Target, the small subunit of acetolactate synthase: MKHTLSILLQNESGALMRVAGLFAARHCNIDSLTVAATRDPAVSQLTLVMHGADDTVEQIIKQTRKLVDVIEVSHPATVAP

Starting binder, a nanobody (VHH): EVQLLESGGGEVQPGGSLRLSCAASGFSVSDDDMSWYRQAPGKQREWVSTIEPSGDTEYAESVKGRFTISRDNAKNTLYLQMSSLRAEDTAVYYCAAWIYIPSRGLYRQYWGQGTLVTVKP

In silico complex, binder last:
Amino acid sequence: MKHTLSILLQNESGALMRVAGLFAARHCNIDSLTVAATRDPAVSQLTLVMHGADDTVEQIIKQTRKLVDVIEVSHPATVAP
Amino acid sequence: EVQLLESGGGEVQPGGSLRLSCAASGFSVSDDDMSWYRQAPGKQREWVSTIEPSGDTEYAESVKGRFTISRDNAKNTLYLQMSSLRAEDTAVYYCAAWIYIPSRGLYRQYWGQGTLVTVKP
Repeated sequence: MKHTLSILLQNESGALMRVAGLFAARHCNIDSLTVAATRDPAVSQLTLVMHGADDTVEQIIKQTRKLVDVIEVSHPATVAP
Repeated sequence: EVQLLESGGGEVQPGGSLRLSCAASGFSVSDDDMSWYRQAPGKQREWVSTIEPSGDTEYAESVKGRFTISRDNAKNTLYLQMSSLRAEDTAVYYCAAWIYIPSRGLYRQYWGQGTLVTVKP
């Protein structure tokens, strides 16, 4: 199932790499990743698309919240429209 | 308005114990993940422990067996019981919450201002 995640991230050296590394360690393939500037130059908006079971996505969201650089992250989507 | 107010920091000798408190307002500590972080002088802030709404707990390897996270839902307060303290535990300790924002479909992290723990002989 396709999942689109929104992640608000501090623009710290290595922050994006730490997010990508988390996905790699979980063997989660990122289908696409878009990074956009926000009005705050210290903060970037990430839009990340992946495929996986709902449980896998829920776990990766939990682990993403442990990264010190992360300010906001999507709530797990468990029901398709 | 979401607020997190830490207390309980201070000076302690190696091997000593302290209990940190974090009084929460604007949300219920039982509804969202609650965490402790710390930042030692000259270092990046690091995760210490999390308690989930279910009551499940998780700890960083550096503190397992020495620190215990808990909460009191009636007092809306998060705790960190620290035991067997070492010099390496000297840091500013921060309370944090990941609060669900239904109108945005997002979790957002909120922080307290921190409480200093100093481990000295």

The site on the target runs from a helix bearing Lys62, Gln63, Arg65 and Lys66, through a loop containing Leu67, Val68 and Val70, into a strand from Ile71 to Ser74, followed by His75. The binder's CDR3 lies along this strand and pairs with its backbone, while acidic residues in CDR1 and CDR2 face the basic helix. Numbering is sequential along each chain and follows no antibody scheme. All structures and outcomes here are computational predictions, not assay results.

Each mutant is made from the reference, the best design so far, and compared with it.

## Mutant 1

Binder Tyr107 to Ser removes a ring that rests against target Ile61, Arg65, Val73, His75 and Pro76. The tyrosine also hydrogen-bonds to His75 and pairs backbones with Val73. The change is predicted to be neutral, so the starting design remains the reference. Serine keeps the backbone pairing and bonds to target Arg65, while binder Trp111 meets target Val68. These gains may offset the lost packing.

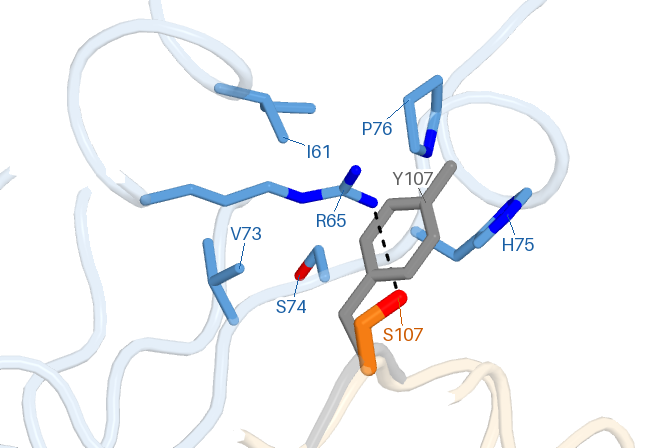
Tyr107 to Ser near target Arg65, Val73 and His75, with the old side chain gray, the new one orange and target residues blue. Here and below, any dashes link polar atoms that lie close in one sampled model; the description keeps to bonds found in a majority of the models.

## Mutant 2

This mutant combines Glu58 to Asp, Tyr100 to Leu and Gln109 to Trp. The old residues make, respectively, a salt bridge to target Lys66, a packing contact with His75 and a backbone hydrogen bond with Ile71. It comes out far behind in the prediction. No reliable binding arrangement emerges, so contacts cannot show which change is responsible.

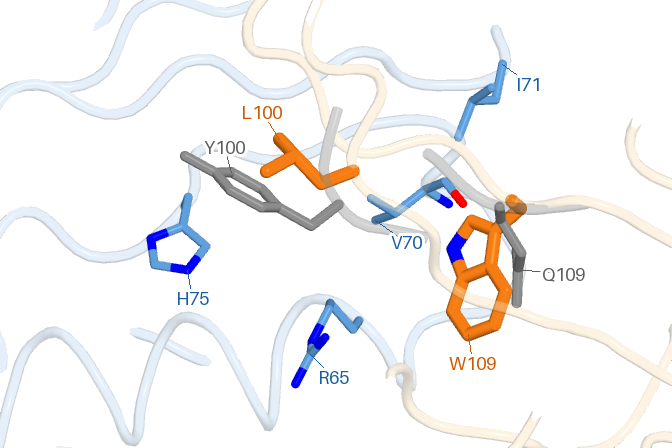
Gln109 to Trp and Tyr100 to Leu, laid onto the reference pose near target Ile71 and His75.

## Mutant 3

Asp33 to Gln replaces a CDR1 residue that forms a salt bridge with target Arg65. The change is predicted to be strongly deleterious, and the binder cannot be placed with confidence. In this sequence, the charge pair probably helps hold the binder against the helix.

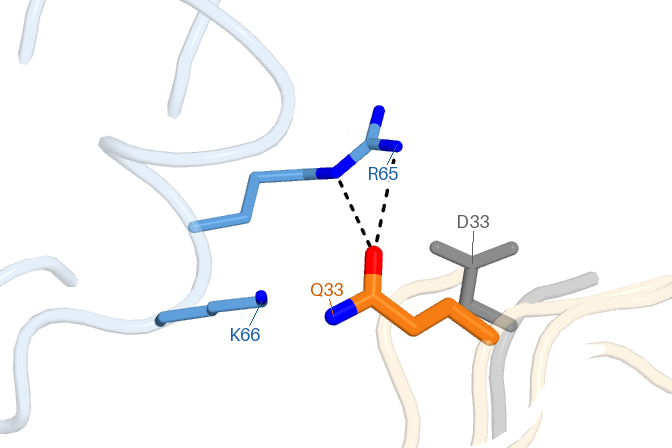
Asp33 to Gln beside target Arg65 and Lys66.

## Mutant 4

Asp33 to Gln returns with Trp98 to Phe and Gln109 to Lys. Asp33 pairs with target Arg65, Trp98 bonds to that arginine's backbone and covers it and target Val70 through Val73, and Gln109 pairs backbones with target Ile71. The combination comes out ahead in the prediction and becomes the reference.

Lys109 keeps the backbone pairing and adds hydrogen bonds to the backbone of target Leu67, Val68 and Val70. Phe98 covers much the same patch as tryptophan, and Gln33 bonds to the backbone of target Lys62, which loses its salt bridge to binder Glu52. Lysine's charged tip suits a loop offering carbonyl oxygens, which may explain why Gln33 is now tolerated, although the share of Phe98 cannot be separated.

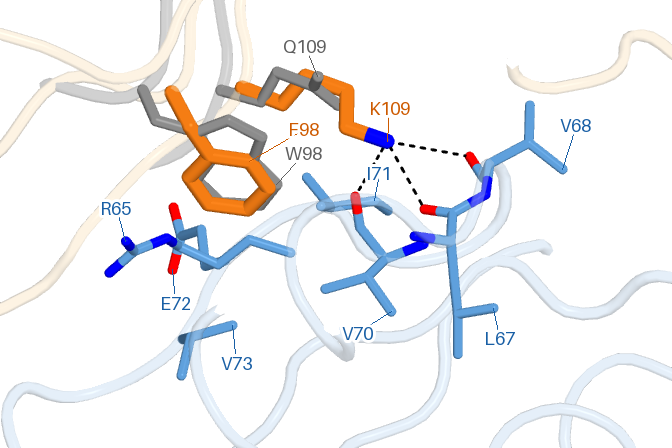
Trp98 to Phe and Gln109 to Lys against target Arg65, Leu67, Val68 and Val70 through Val73.

## Mutant 5

Arg108 to Trp replaces the salt-bridge partner of target Glu72, and Lys109 to Trp replaces the residue bonded to the target's loop. Together they are predicted to be deleterious. The binder adopts a different pose, with Trp108 on target Ser6, Leu8 and Glu72 through Ser74, and Trp109 at target Thr4 and Ser74 through Pro76. The new packing apparently does not repay the lost polar bonds.

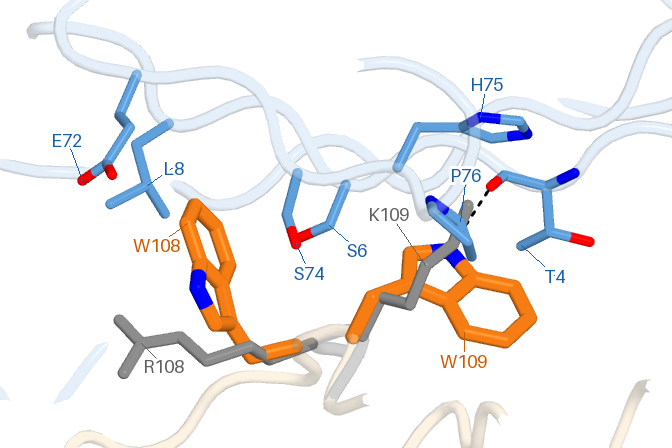
Arg108 to Trp and Lys109 to Trp near target Thr4, Glu72 and Ser74, with the reference laid onto the mutant's pose.

## Mutant 6

Leu106 to Ala trims a side chain lying against target Glu72 and Ser74. This mutant falls behind in the prediction. Alanine reaches only Ser74, and binder Gln33 and Phe98 lose contacts with target Lys62 and Val70, respectively. The leucine's bulk may help seat the wider interface.

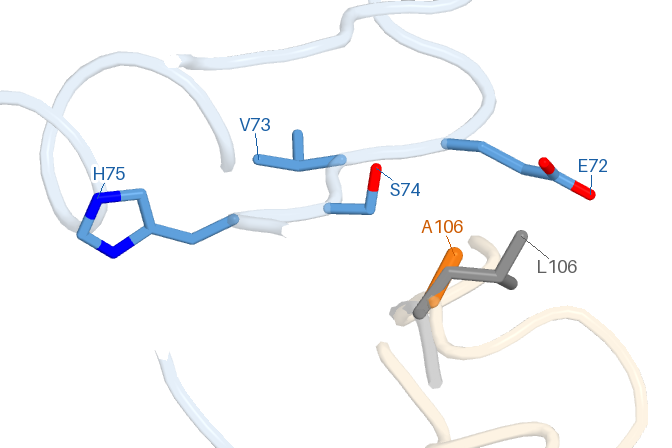
Leu106 to Ala alongside target Glu72 through His75.

## Mutant 7

The sole change is Lys109 to Tyr, at the residue bonded to the backbone of target Leu67, Val68, Val70 and Ile71. The predicted effect is strongly deleterious, with no dependable pose. A rigid, neutral ring probably cannot reproduce the way lysine's flexible tip donates hydrogen bonds in several directions.

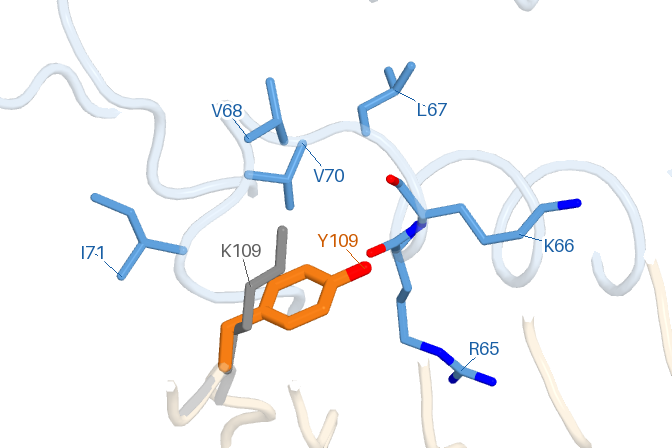
Lys109 to Tyr, laid onto the reference pose by target Leu67, Val68 and Val70.

## Mutant 8

Phe98 to Leu comes with Arg104 to Ile and Arg108 to Lys. Phe98 sits on target Arg65, Val70, Glu72 and Val73, and both binder arginines form salt bridges with that glutamate. The prediction puts this mutant far behind and gives no convincing complex. Reduced packing and poorer charge pairing are both plausible causes.

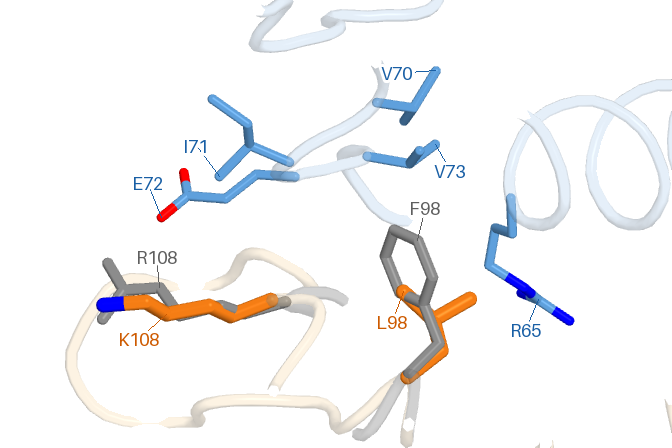
Phe98 to Leu and Arg108 to Lys, laid onto the reference pose near target Arg65, Val70 and Glu72.

## Mutant 9

Here the changes are Phe98 to Arg, Arg108 to Phe and Lys109 to Leu. The old residues respectively cover target Arg65 and Val73, pair with Glu72 and bond to the loop backbone. The set is predicted to be strongly deleterious, leaving the pose unresolved. Placing a positive charge near target Arg65 could contribute, as could removing the polar groups at binder positions 108 and 109.

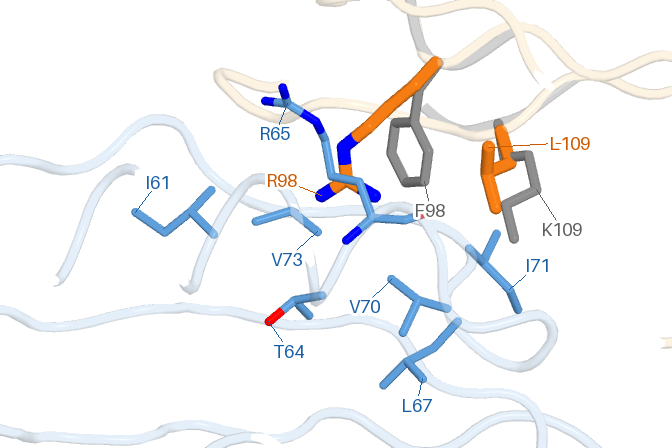
Phe98 to Arg and Lys109 to Leu, laid onto the reference pose near target Arg65, Leu67 and Val70.

## Mutant 10

Gly105 to Thr, Tyr107 to Phe and Arg108 to Asn all lie in CDR3. Gly105 and Tyr107 pair backbones with target His75 and Val73, the tyrosine ring touches target Arg65 and His75, and Arg108 bridges to target Glu72. The mutant comes out behind in the prediction. Backbone bonds and ring packing persist, and Thr105 reaches target Thr78, but Asn108 touches the glutamate without a salt bridge. That loss is a likely cause, though it is not isolated.

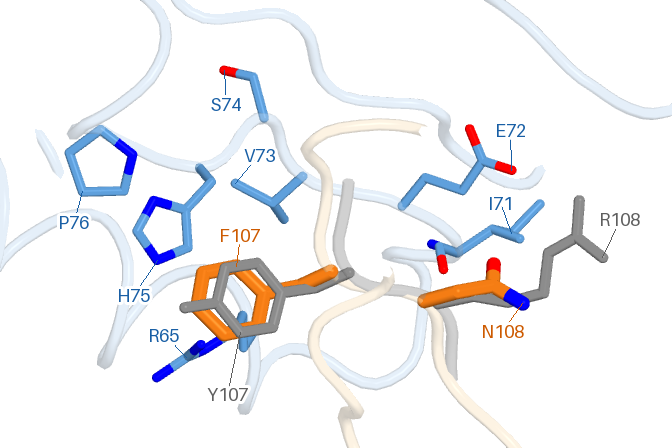
Tyr107 to Phe and Arg108 to Asn beside target Arg65, Glu72 and His75.

## Mutant 11

Glu52 to Phe is paired with Gly105 to Leu. Glu52 only grazes target Lys62 and Arg65, while Gly105 pairs backbones with target His75. The pair is predicted to be beneficial, and both changes enter the reference.

Phe52 lies against target Lys62, Leu105 keeps the backbone bond while touching target Thr78, and binder Gln33 gains a hydrogen bond and packing with target Arg65. A ring along lysine's hydrocarbon stem may offer more than an unpaired acid, but either change could supply the gain.

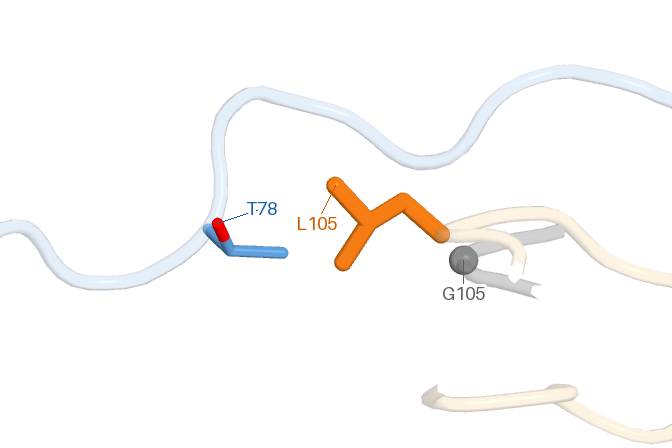
Gly105 to Leu beside target Thr78.

## Mutant 12

This mutant carries Glu58 to Asp, Leu105 to Ile and Tyr107 to Ala. Glu58 engages target Gln63 and Lys66, Leu105 meets target His75 and Thr78, and Tyr107 contacts target Arg65, Val73 and His75. It lands far behind in the prediction. Asp58 keeps only its salt bridge, Ile105 loses its backbone bond, and Ala107 keeps only its backbone pairing. Several losses probably add up.

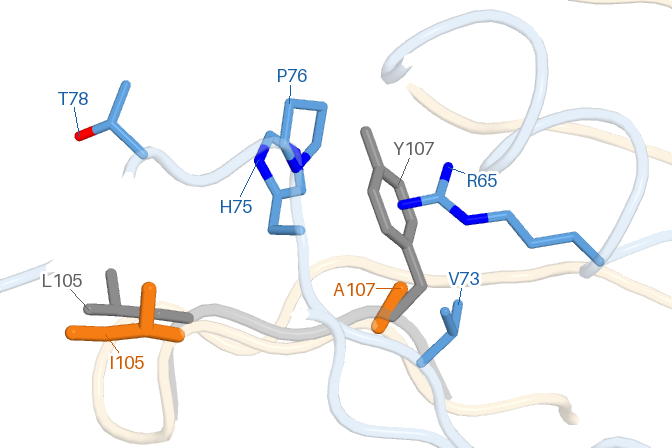
Tyr107 to Ala and Leu105 to Ile near target Arg65, Val73, His75 and Thr78.

## Mutant 13

Tyr107 to Ser is made in the current reference, where the tyrosine packs against and hydrogen-bonds to target Arg65 and His75, and pairs backbones with Val73. The change is predicted to be beneficial and is carried forward.

Serine retains just the backbone pairing, while binder Tyr37 gains a hydrogen bond to the backbone of target Arg65. The smaller residue may let the framework settle against the helix, though the contacts explain the gain only partly. The same change is neutral in mutant 1, so its value depends on the surrounding sequence.

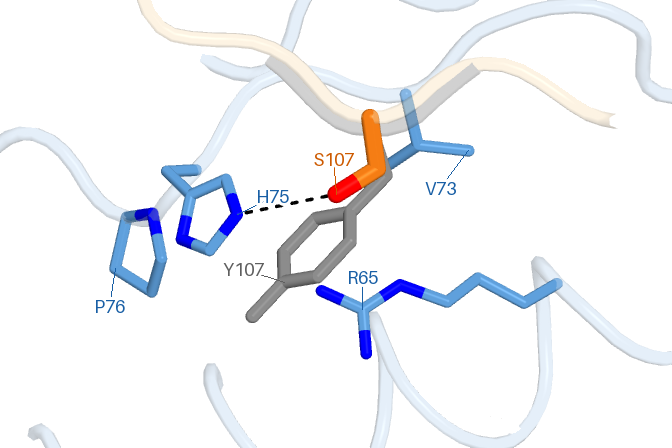
Tyr107 to Ser near target Arg65, Val73, His75 and Pro76.

## Mutant 14

Thr50 to Arg alters a residue that scarcely reaches target Lys66, and Arg108 to Phe alters a salt-bridge partner of target Glu72. The result is predicted to be strongly deleterious, without a trustworthy pose. Arginine may be crowded or repelled by the basic helix, and phenylalanine cannot pair with an acid.

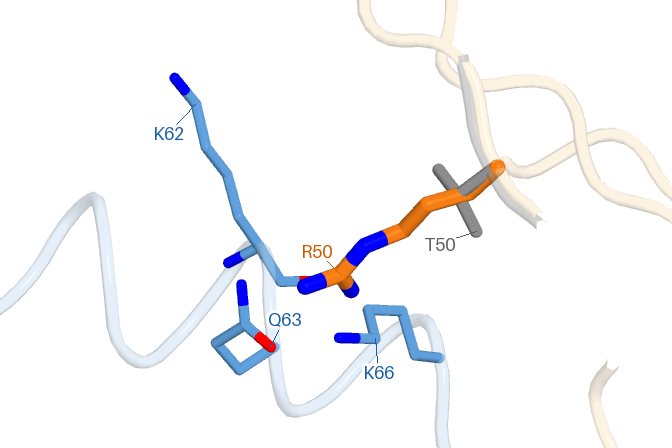
Thr50 to Arg, laid onto the reference pose by target Lys62, Gln63 and Lys66.

## Mutant 15

Gln33 to His joins Arg104 to Ser and Ser107 to Arg. Gln33 bonds to target Lys62 and Arg65, Arg104 to target Glu72, and Ser107 to the backbone of target Val73. In the prediction, this mutant trails far behind. The pose shifts: His33 has no stable contact, Arg107 pairs with target Glu72, and Ser104 only brushes target Arg39 and Asp40. Binder Phe52 and Glu58 also lose contacts, suggesting that the shift costs part of the hold on the helix.

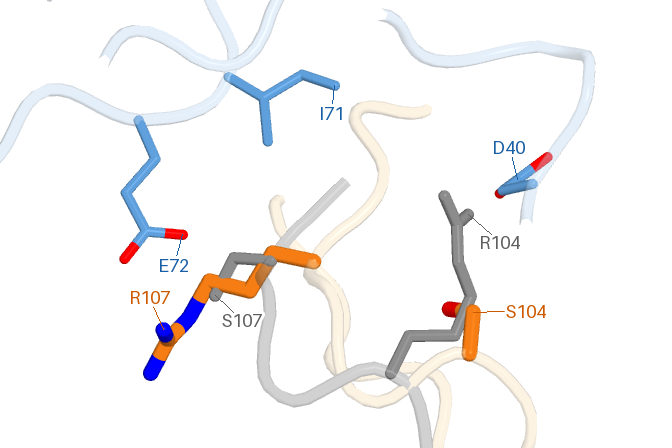
Ser107 to Arg and Arg104 to Ser near target Asp40, Ile71 and Glu72, with the reference laid onto the mutant's pose.

## Mutant 16

The changes are Glu58 to Asp, at the partner of target Gln63 and Lys66, and Tyr100 to Thr, at a ring resting on target His75. They are predicted to be deleterious. Asp58 keeps the salt bridge but loses the glutamine bond, and Thr100 makes no lasting contact. Shorter reach at either position could account for this.

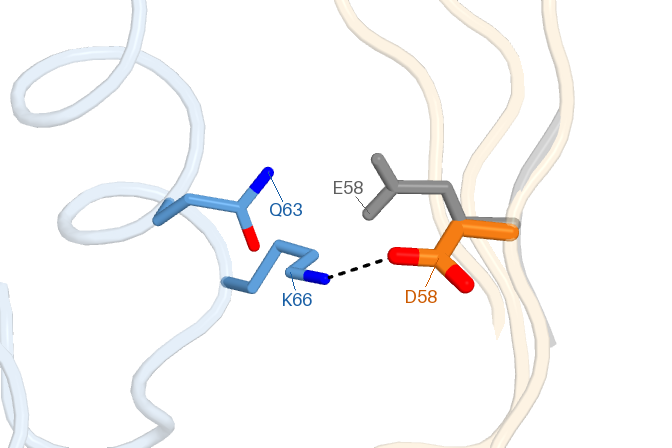
Glu58 to Asp beside target Gln63 and Lys66.

## Mutant 17

Ser107 to Arg is now made alone, at the residue pairing backbones with target Val73. It comes out far behind in the prediction, and no clear pose is found. Since tyrosine fits here, size alone is an unlikely explanation. Repulsion from nearby target Arg65 is more plausible.

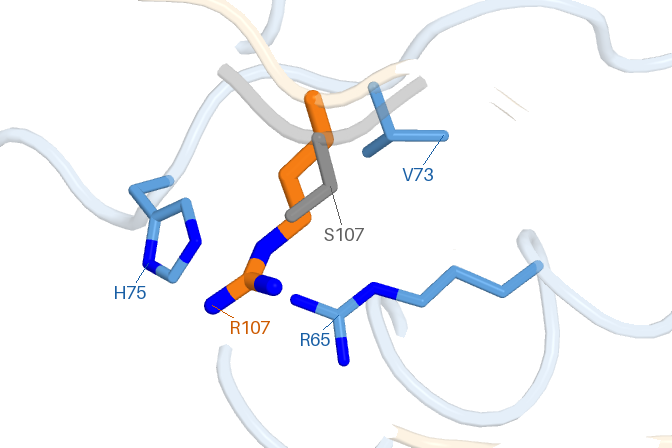
Ser107 to Arg, laid onto the reference pose near target Arg65, Val73 and His75.

## Mutant 18

Arg108 to Tyr and Lys109 to Ile replace the side chains bonded to target Glu72 and the target's loop backbone. This pair is predicted to be strongly deleterious, and the binder's placement is uncertain. Neither replacement is positively charged, so both side-chain interactions are probably lost or weakened.

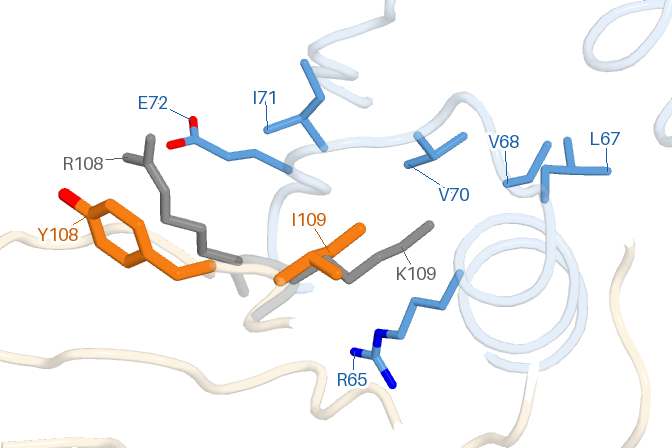
Arg108 to Tyr and Lys109 to Ile, laid onto the reference pose near target Leu67, Val68, Val70 and Glu72.

## Mutant 19

Gln33 to Glu, Phe52 to Glu and Lys109 to Pro come together. Gln33 and Phe52 contact the target's helix, and Lys109 bonds to its loop and Ile71. The prediction leaves this mutant far behind, with no credible pose. Proline lacks both lysine's amine and a backbone NH for strand pairing, a likely handicap, although the added acids may also matter.

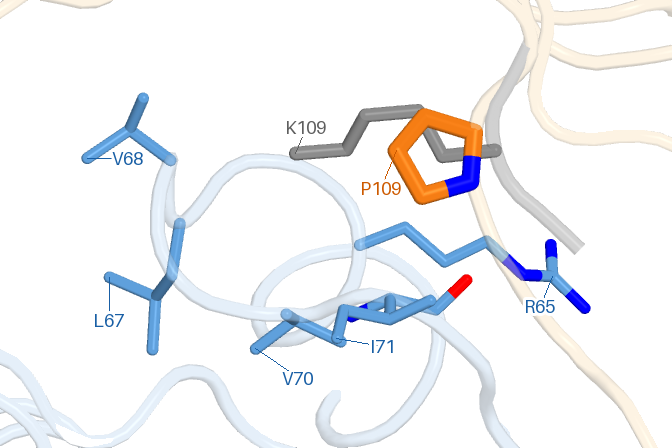
Lys109 to Pro, laid onto the reference pose by target Leu67, Val68, Val70 and Ile71.

## The resulting design

Mutant 13 is the best design overall and comes out far ahead of the start in the prediction. It carries Asp33 to Gln, Glu52 to Phe, Trp98 to Phe, Gly105 to Leu, Tyr107 to Ser and Gln109 to Lys.

Its sequence: EVQLLESGGGEVQPGGSLRLSCAASGFSVSDDQMSWYRQAPGKQREWVSTIFPSGDTEYAESVKGRFTISRDNAKNTLYLQMSSLRAEDTAVYYCAAFIYIPSRLLSRKYWGQGTLVTVKP

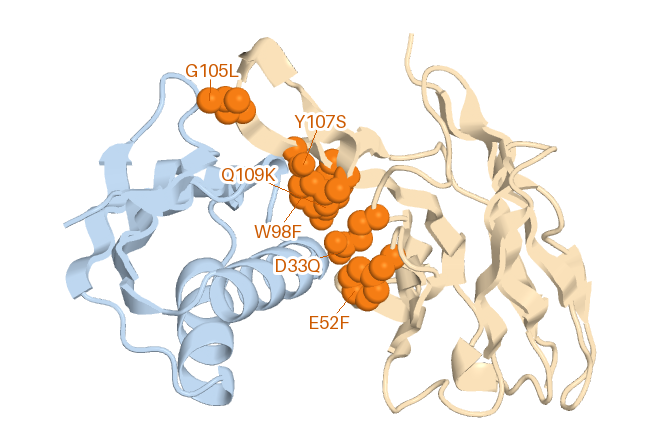
The whole final complex, with the target pale blue, the binder pale orange and side chains that differ from the start as orange spheres.

## What this target wants

The predictions favor a CDR3 whose backbone at positions 105, 107 and 109 pairs with target His75, Val73 and Ile71. Lysine at 109 adds bonds to the target's loop, and every mutant that replaces it falls behind. Arginines at 104 and 108 complement target Glu72, though they are only ever replaced alongside other changes. Packing comes from Phe98, Tyr100 and Leu106, with leucine preferred over alanine at 106. Position 107 favors serine over tyrosine once Phe98, Lys109 and the other retained changes are present.

Against the target's helix, the favored binder offers Gln33 to Arg65, Phe52 to Lys62, and Glu58, long enough to reach both Gln63 and Lys66. Framework residues Tyr37, Arg45, Trp47 and Trp111 cover target Lys66 and Val68. The predictions argue against aromatic or nonpolar replacements for Lys109, removing the charge at 108, and adding arginine near the basic helix, most clearly at 107 and possibly at 50 and 98.